A tryptophan on a strand, flanked by helices bearing both oily and acidic side chains, marks this site on the target, a plasmid stabilisation system protein from Capnocytophaga.

The target's sequence is MKVKWTQEAERNYNDTLDYWDERNGSFSYSDKITKALIDLEKEISIDPYALSYYNKDLNIYRRTILKGKFLVYYKVDKEKNIIEIRHFRSSKQKPLF

The binder is a nanobody, and its starting sequence is EVQLVESGGGLVQPGRSLTLSCAASGFSFRNALMGWYRQAPGKQRELVAAIVRYETEYADSVKGRFTISRDNAKNSIYLQMNSLRPEDTALYYCALVFGLNMEFSPSDVQYWGQGTQVTVSS

Predicted complex (target, then binder):
């Protein structure tokens, strides 16, 4: 399935990487975040349902990366064969669910 | 407002080199997935090269001849094109993509530049 990102998700990703780069004074951790997201995007493109949690009221899936430190939320449109990443959050932020 | 401005195209002889530049503004440049597409007359746009942070990908037809690079201080990506061939003749586009799939299709591109023409001919 094709994976797309909303503008909100792109902004979440950028803000997160900028935060950690500034806080740590290095790119080491943000590079780990990017690599984990690349790997997750490949995994969900093959099977969007495995290892996910689903919220029926929001009709949204959630997966985690880096031992639960970050949350990735996405919708699945089977008819269009599209997965849309809607939000990316730190586990320290208020989760959608 | 996102802007992507390509430059560096031109007419060159086979075997010569060119460097294309894409100056970017209006978004968080350092973390963005960007790339170069090209479109030859009568053909569909094809991915040439992509870069996100330090990761790169290339079309098989350009591996070993073309190099994509990023300069965060200048908010620019570059395409160094060596050993140019007549079949490299195309309009070259800079592209910005949301997400991290470096095998992105034209329909995944959020913003395109205007393009810069490369013509390889005797």
């Amino acid at each position: 399935m094709k994976v797309k990102w909303t503008q909100e998700a792109e902004r979440n990703y950028n803000d997160t990487l900028d935060y950690w780069d500034e806080r740590n004074g290095s790119f080491s951790y943000s590079d780990k975040i990017t690599k984990a997201l690349i790997d997750l995007e490949k995994e969900i493109s093959i099977d969007p349902y495995a290892l996910s949690y689903y919220n029926k009221d929001l009709n949204i899936y959630r997966r985690t990366i880096l031992k639960g430190k970050f949350l990735v939320y996405y919708k699945v449109d089977k008819e269009k064969n599209i997965i849309e990443i809607r939000h990316f959050r730190s586990s320290k932020q208020k989760p959608l669910f | 407002e996102v802007q992507l401005v390509e430059s560096g195209g031109g007419l060159v002889q086979p075997g010569r080199s060119l460097t294309l530049s894409c100056a970017a503004s209006g978004f968080s440049f350092r973390n963005a997935l960007m790339g170069w597409y090209r479109q030859a007359p009568g053909k569909q746009r094809e991915l040439v090269a992509a870069i996100v942070r330090y990761e790169t990908e290339y079309a098989d037809s350009v591996k070993g001849r073309f190099t994509i690079s990023r300069d965060n201080a200048k908010n620019s990506i570059y395409l160094q094109m060596n050993s140019l061939r007549p079949e490299d003749t195309a309009l070259y586009y800079c592209a910005l993509v949301f997400g991290l799939n470096m095998e992105f299709s034209p329909s995944d591109v959020q913003y395109w530049g205007q393009g810069t023409q490369v013509t390889v001919s005797s």

Every structure here is predicted, and every binding outcome is computed from those structures rather than measured. Numbering runs sequentially along each chain, with no antibody scheme. Each candidate mutates the baseline, the best binder so far, and only an improvement replaces it.

## Candidate 1

How does Gly99 to Tyr look for binding? Poor; predicted binding deteriorates sharply. In the binder's CDR3 loop, the glycine's backbone hydrogen-bonds to target Glu10. Tyrosine leaves the binder without a reliable placement, perhaps because its ring needs too much room.

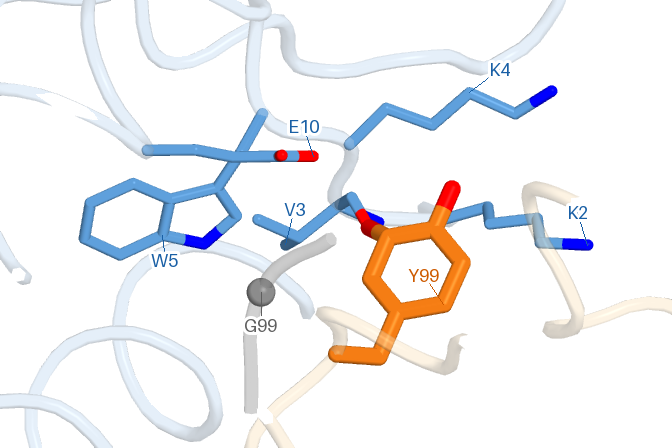
Gly99 to Tyr near target Trp5 and Glu10, with the old side chain gray, the new one orange and target residues blue. Throughout, dashed lines are the polar contacts of just the one model drawn; only those that persist from model to model count as bonds in the text.

## Candidate 2

Is the effect of Arg53 to Trp with Leu100 to Arg on affinity positive, negative, or null? Strongly negative, as modelled. Arg53 forms salt bridges with target Asp21 and Asp31, while Leu100 nestles among target Trp5, Tyr13, Leu37 and Ile38. No convincing complex forms; losing the bridges or putting charge in an oily pocket could each explain that.

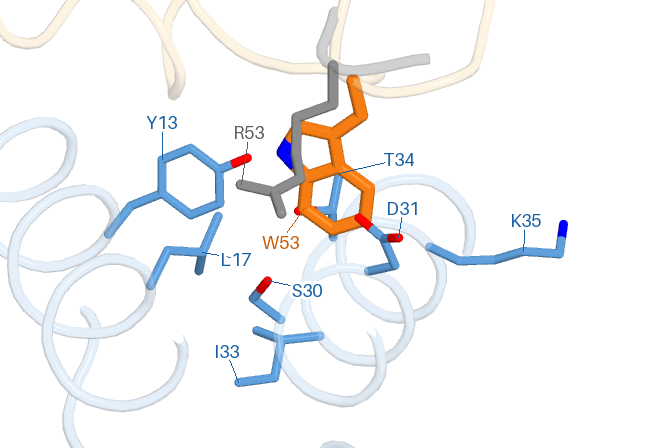
Arg53 to Trp, overlaid on the baseline's pose, near target Leu17, Asp31 and Thr34.

## Candidate 3

Val52 to Ala with Val97 to Asp: keep or toss? Toss; predicted binding worsens. Val52 only grazes target Tyr13 and Ile38, and Val97 target Glu10, so the contacts hardly explain why the pose becomes uncertain.

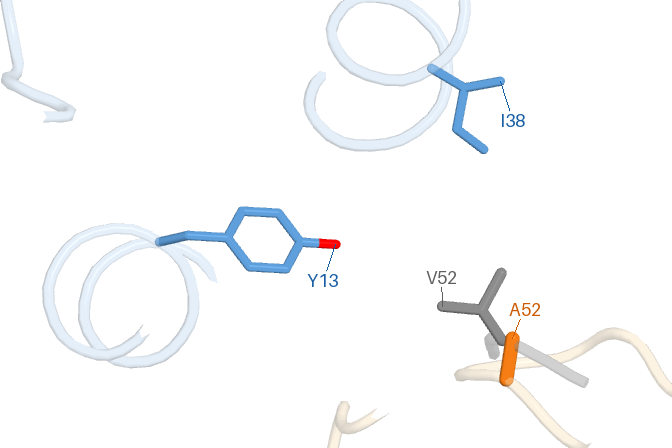
Val52 to Ala beside target Tyr13 and Ile38.

## Candidate 4

Will Phe98 to Arg and Asp108 to Tyr let the binder engage more strongly? No, about as strongly, by prediction. Phe98's packing against target Gln7 and Glu10 disappears, as does Asp108's salt bridge to target Lys2. The binder shifts, and new bridges from Arg30 to target Asp31 and Arg53 to target Glu41 may compensate.

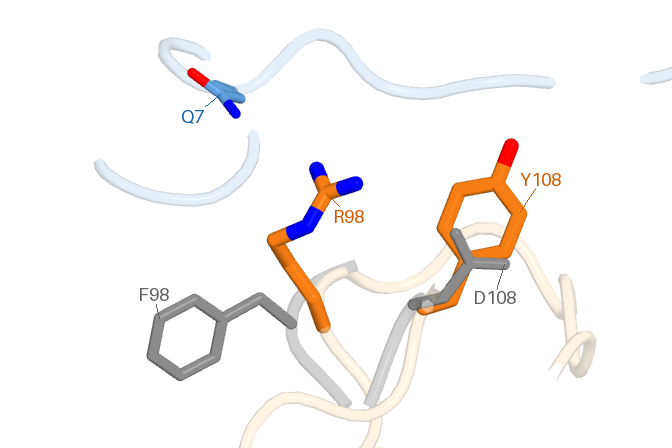
Phe98 to Arg and Asp108 to Tyr, with target Gln7 and the old binder overlaid on the new pose.

## Candidate 5

What verdict would you give Tyr54 to Val? Favourable; predicted binding rises greatly, making this the baseline. Both side chains rest against target Asp31, but binder Val52, Glu55 and Met102 now pack against target Thr34, Lys35 and Ile38, respectively. Removing the bulky ring from CDR2 may let the surfaces settle together.

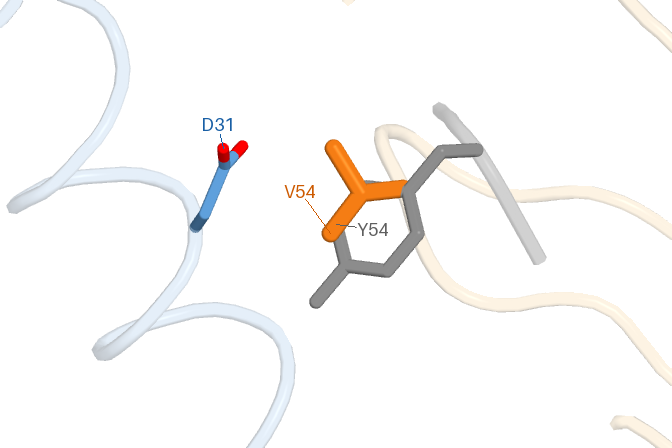
Tyr54 to Val beside target Asp31.

## Candidate 6

Does combining Arg30 to Asn, Arg53 to Leu, Glu55 to Asp and Gly99 to Asn improve binding? No, it is a large predicted regression, with no dependable pose. Losing both arginines' bridges to target Asp18, Asp21 and Asp31 is a plausible cause, though no mutation is isolated.

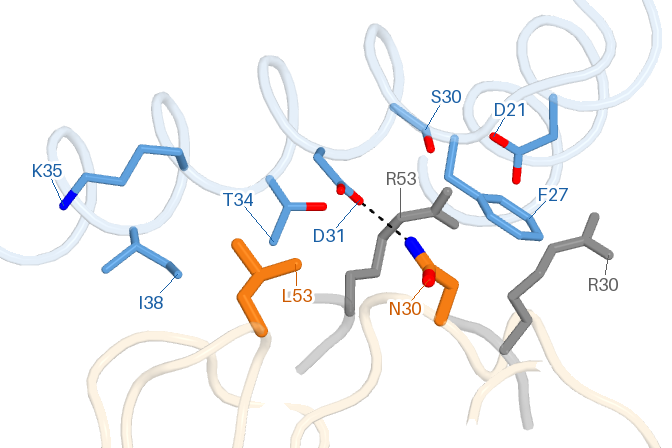
Arg53 to Leu and Arg30 to Asn near target Asp21, Phe27 and Asp31.

## Candidate 7

How do Arg30 to Lys, Val54 to Pro, Phe98 to His and Ser107 to Glu look together? Poor; modelled binding falls steeply. Lys30 preserves the bridges to target Asp18 and Asp21, and Pro54 and His98 make new contacts. However, Glu107 drops a hydrogen bond to target Lys2, binder Asn31 loses packing with target Tyr13, and Arg53 with target Leu17 and Thr34. These losses may outweigh the gains.

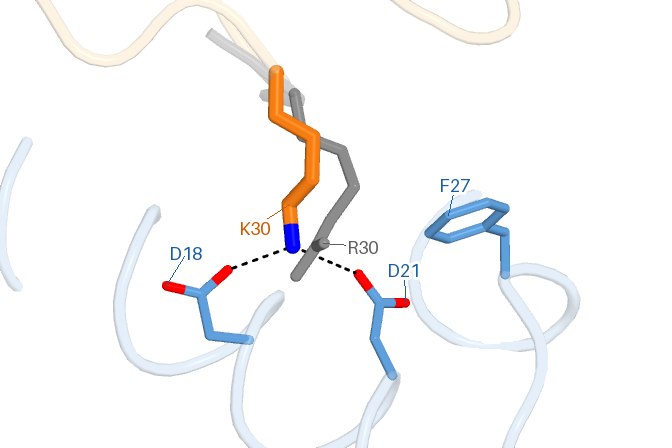
Arg30 to Lys beside target Asp18, Asp21 and Phe27.

## Candidate 8

Is the effect of Phe29 to Val with Arg30 to Lys positive, negative, or null? Positive for predicted affinity, and both CDR1 mutations join the baseline. Position 29 has no lasting target contact either way, while Lys30 keeps the salt bridges but leaves target Phe27. Arg53 gains a hydrogen bond to target Ser30 and Phe98 packs against target Gln7, suggesting an indirect benefit that neither mutation can claim alone.

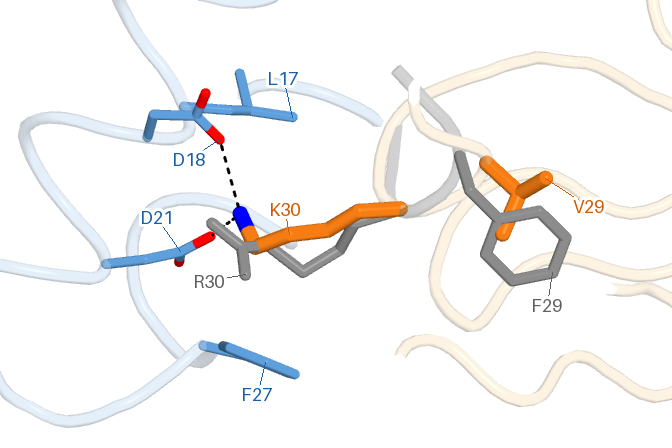
Arg30 to Lys and Phe29 to Val, with target Asp18, Asp21 and Phe27.

## Candidate 9

Leu100 to Glu: keep or toss? Toss; computed binding is far worse. Leucine fills the target's pocket around Trp5 and Tyr13, whereas glutamate yields no trustworthy pose. Its charge is probably costly to bury, especially near target Glu41.

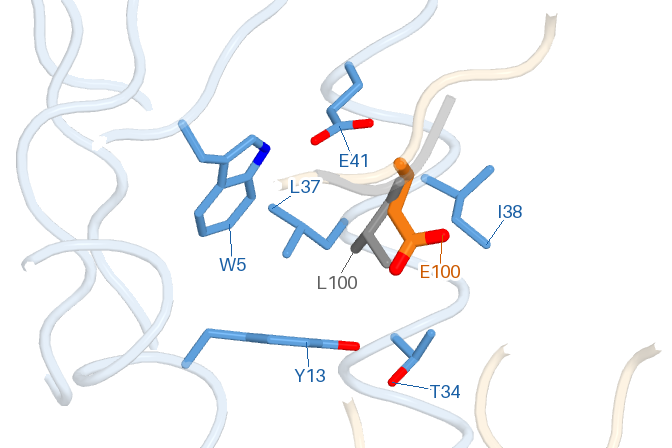
Leu100 to Glu among target Trp5, Tyr13, Leu37, Ile38 and Glu41.

## Candidate 10

Will Thr56 to Ile, Glu57 to Asn, Met102 to Leu and Ser105 to Glu strengthen engagement? Yes, predicted binding is stronger, and all four enter the baseline. Positions 56 and 57 make no stable target contact, Leu102 touches target Ile38 more lightly than methionine, and Glu105 merely brushes target Lys2. The contacts leave this gain unexplained.

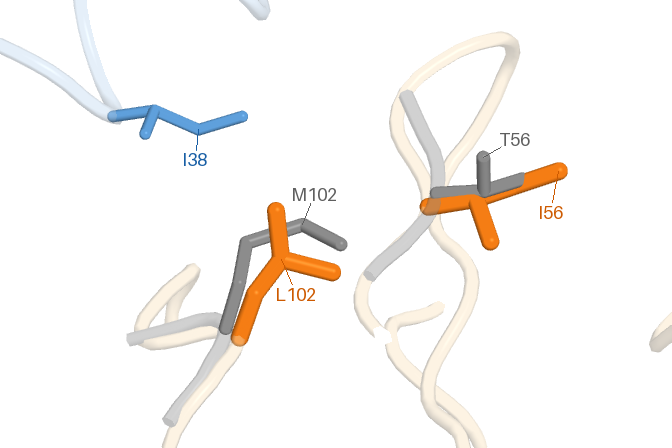
Met102 to Leu and Thr56 to Ile, with target Ile38.

## Candidate 11

What verdict would you give Val54 to Pro, Phe98 to His, Pro106 to Glu and Ser107 to Glu? Unfavourable; expected binding drops sharply. Glu107 gains a salt bridge to target Lys2, but binder Asn31 loses hydrogen bonds to target Tyr13 and Asn14. Pro54, His98 and Glu107 also appear in candidate 7, casting suspicion on that group.

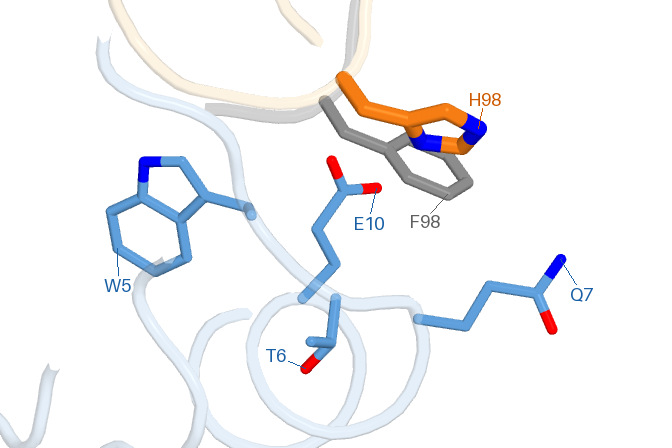
Phe98 to His near target Trp5, Gln7 and Glu10.

## Candidate 12

Does Val54 to Gln represent an improvement? No; predicted binding is neither better nor worse. Glutamine only skims target Asp31, suggesting that valine's packing there matters less than the absence of tyrosine's ring. Valine stays.

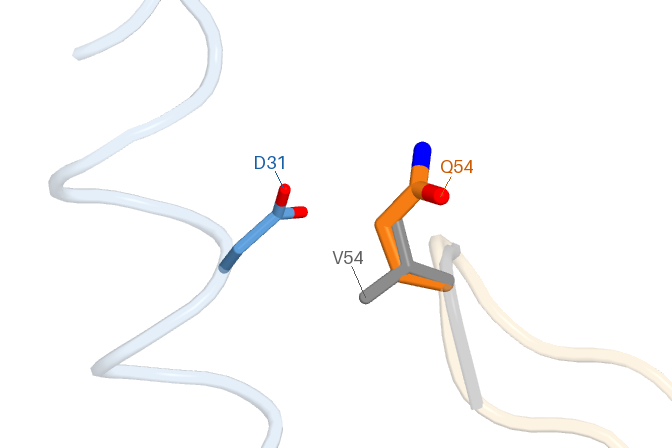
Val54 to Gln beside target Asp31.

## Candidate 13

How do Leu100 to Trp and Asn101 to Asp look for binding? Poor; it deteriorates greatly in the model. Trp100 keeps leucine's contacts and also packs against target Thr34 and Glu41, while Asp101's backbone bonds to that glutamate. More contact need not mean a better fit: crowding or repulsion between the acids could be responsible.

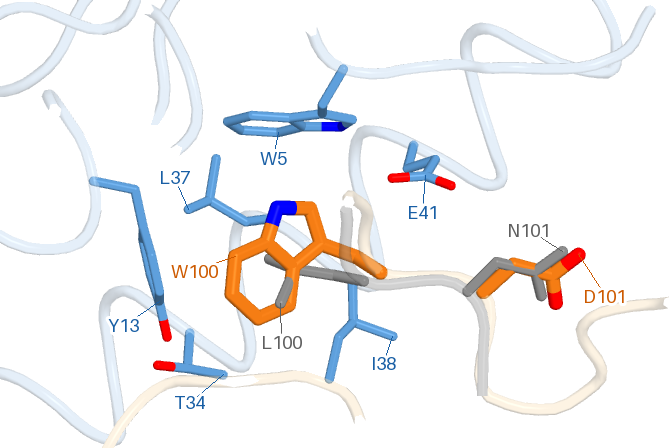
Leu100 to Trp and Asn101 to Asp near target Trp5, Thr34 and Glu41.

## Candidate 14

Is the effect of Asn31 to Ile on affinity positive, negative, or null? Strongly negative, by prediction. Asparagine hydrogen-bonds to target Tyr13, Asn14 and Asp18. Isoleucine packs in the same place without those bonds, and binder Lys30 loses its bridge to target Asp21. This spot appears to need polar partners.

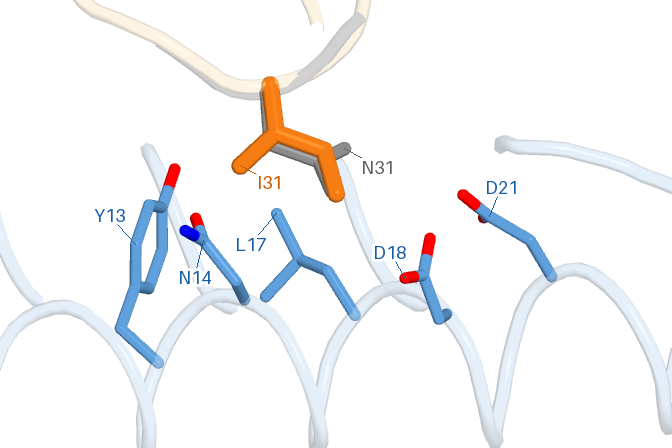
Asn31 to Ile among target Tyr13, Asn14, Leu17 and Asp18.

## Candidate 15

Asn31 to Gln with Leu100 to Val: keep or toss? Toss; modelled binding worsens. Gln31 retains only part of the hydrogen-bond network, and the shorter Val100 loses target Trp5 and the backbone bond to target Glu41. Both preserve the general chemistry, so length probably matters at one position or both.

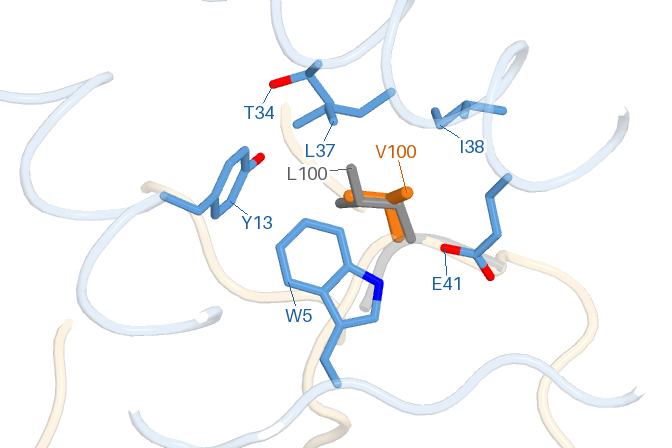
Leu100 to Val among target Trp5, Tyr13, Leu37 and Ile38.

## Candidate 16

Will Arg53 to Ile let the binder engage more strongly? No, much less strongly, as computed. Isoleucine keeps only the packing against target Thr34, giving up target Leu17, the hydrogen bond to Ser30 and the bridges to Asp21 and Asp31. Arginine's reach and charge both seem to suit this acidic patch.

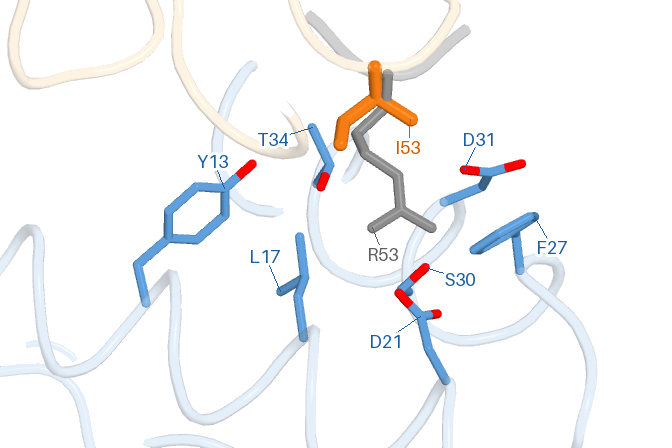
Arg53 to Ile near target Asp21, Ser30, Asp31 and Thr34.

## Candidate 17

What verdict would you give Gly99 to Asn? Neutral; predicted binding is flat, so glycine stays. Asparagine grazes target Val3, Trp5 and Glu41 and loses the backbone bond to target Glu10. A regained bond from binder Asn101 to target Glu41 may offset this.

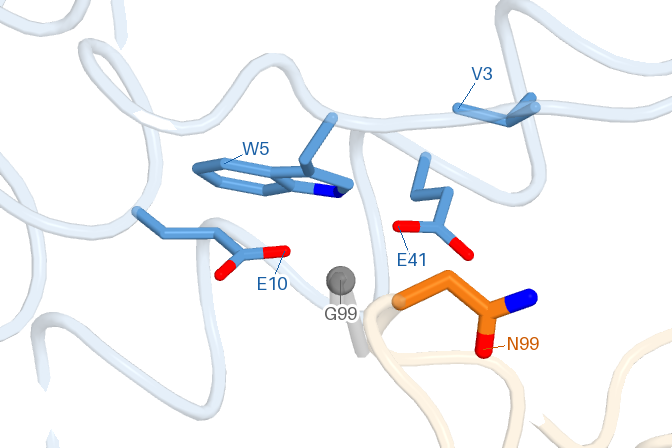
Gly99 to Asn near target Val3, Trp5, Glu10 and Glu41.

## Candidate 18

Does Gly99 to Met improve binding? No, it is a large predicted regression. Methionine packs against target Trp5, Glu10 and Tyr13, but the backbone bond disappears and binder Asn31 loses some hydrogen bonds. With asparagine tolerated and tyrosine disfavoured, a size limit seems likely.

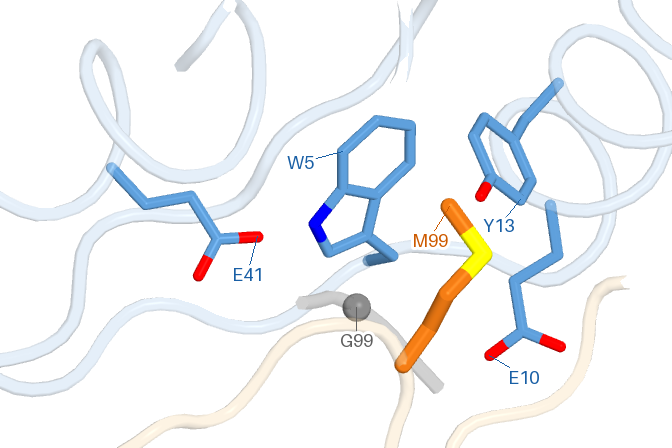
Gly99 to Met near target Trp5, Glu10 and Tyr13.

## Candidate 19

How do Lys30 to Asn, Gly99 to His, Leu100 to Phe and Glu105 to Arg look? Poor; predicted binding deteriorates severely. Asn30 loses the bridges to target Asp18 and Asp21. His99 bonds to target Glu41 instead of Glu10, Phe100 spreads across the pocket, and Arg105 only brushes target Lys2. Lost charge and added bulk may both contribute.

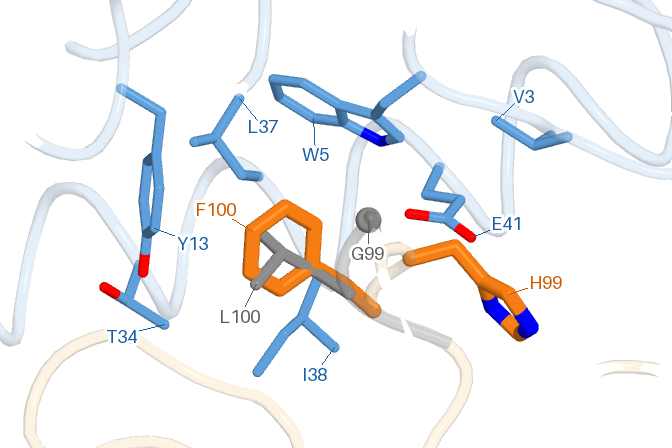
Leu100 to Phe and Gly99 to His near target Trp5, Tyr13 and Glu41.

## The best design and what the target wants

Candidate 10 ranks best, with predicted binding far above the start. It carries Phe29 to Val, Arg30 to Lys, Tyr54 to Val, Thr56 to Ile, Glu57 to Asn, Met102 to Leu and Ser105 to Glu, and its interface is confidently modelled.

Its sequence is EVQLVESGGGLVQPGRSLTLSCAASGFSVKNALMGWYRQAPGKQRELVAAIVRVEINYADSVKGRFTISRDNAKNSIYLQMNSLRPEDTALYYCALVFGLNLEFEPSDVQYWGQGTQVTVSS

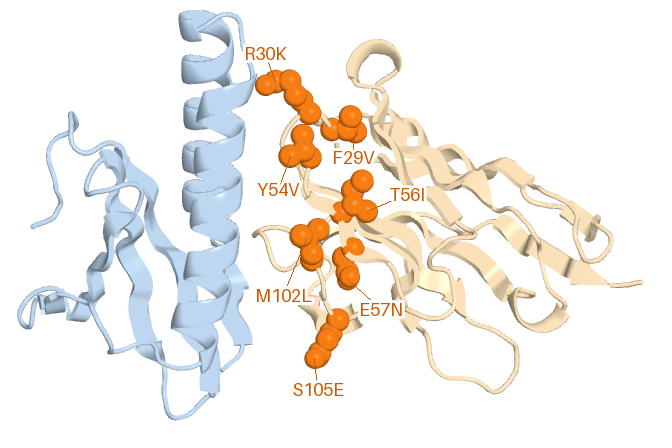
The final complex, with the target pale blue, the binder pale orange and side chains that differ from the start as orange spheres.

The predictions favour long, positive side chains at binder positions 30 and 53, here lysine and arginine, facing target Asp18, Asp21 and Asp31. They favour asparagine at binder position 31 for hydrogen bonds to target Tyr13, Asn14 and Asp18, and leucine at 100 for the target's oily pocket of Trp5, Tyr13, Leu37 and Ile38. Around these anchors, valine or glutamine suits binder position 54, and glycine or asparagine suits 99.

They disfavour tyrosine at 54, bulk at 99, charge at 100, and hydrophobic replacements at 31 or 53. Proline at 54 and resizing Leu100 also look risky, although that evidence comes only from combined mutations.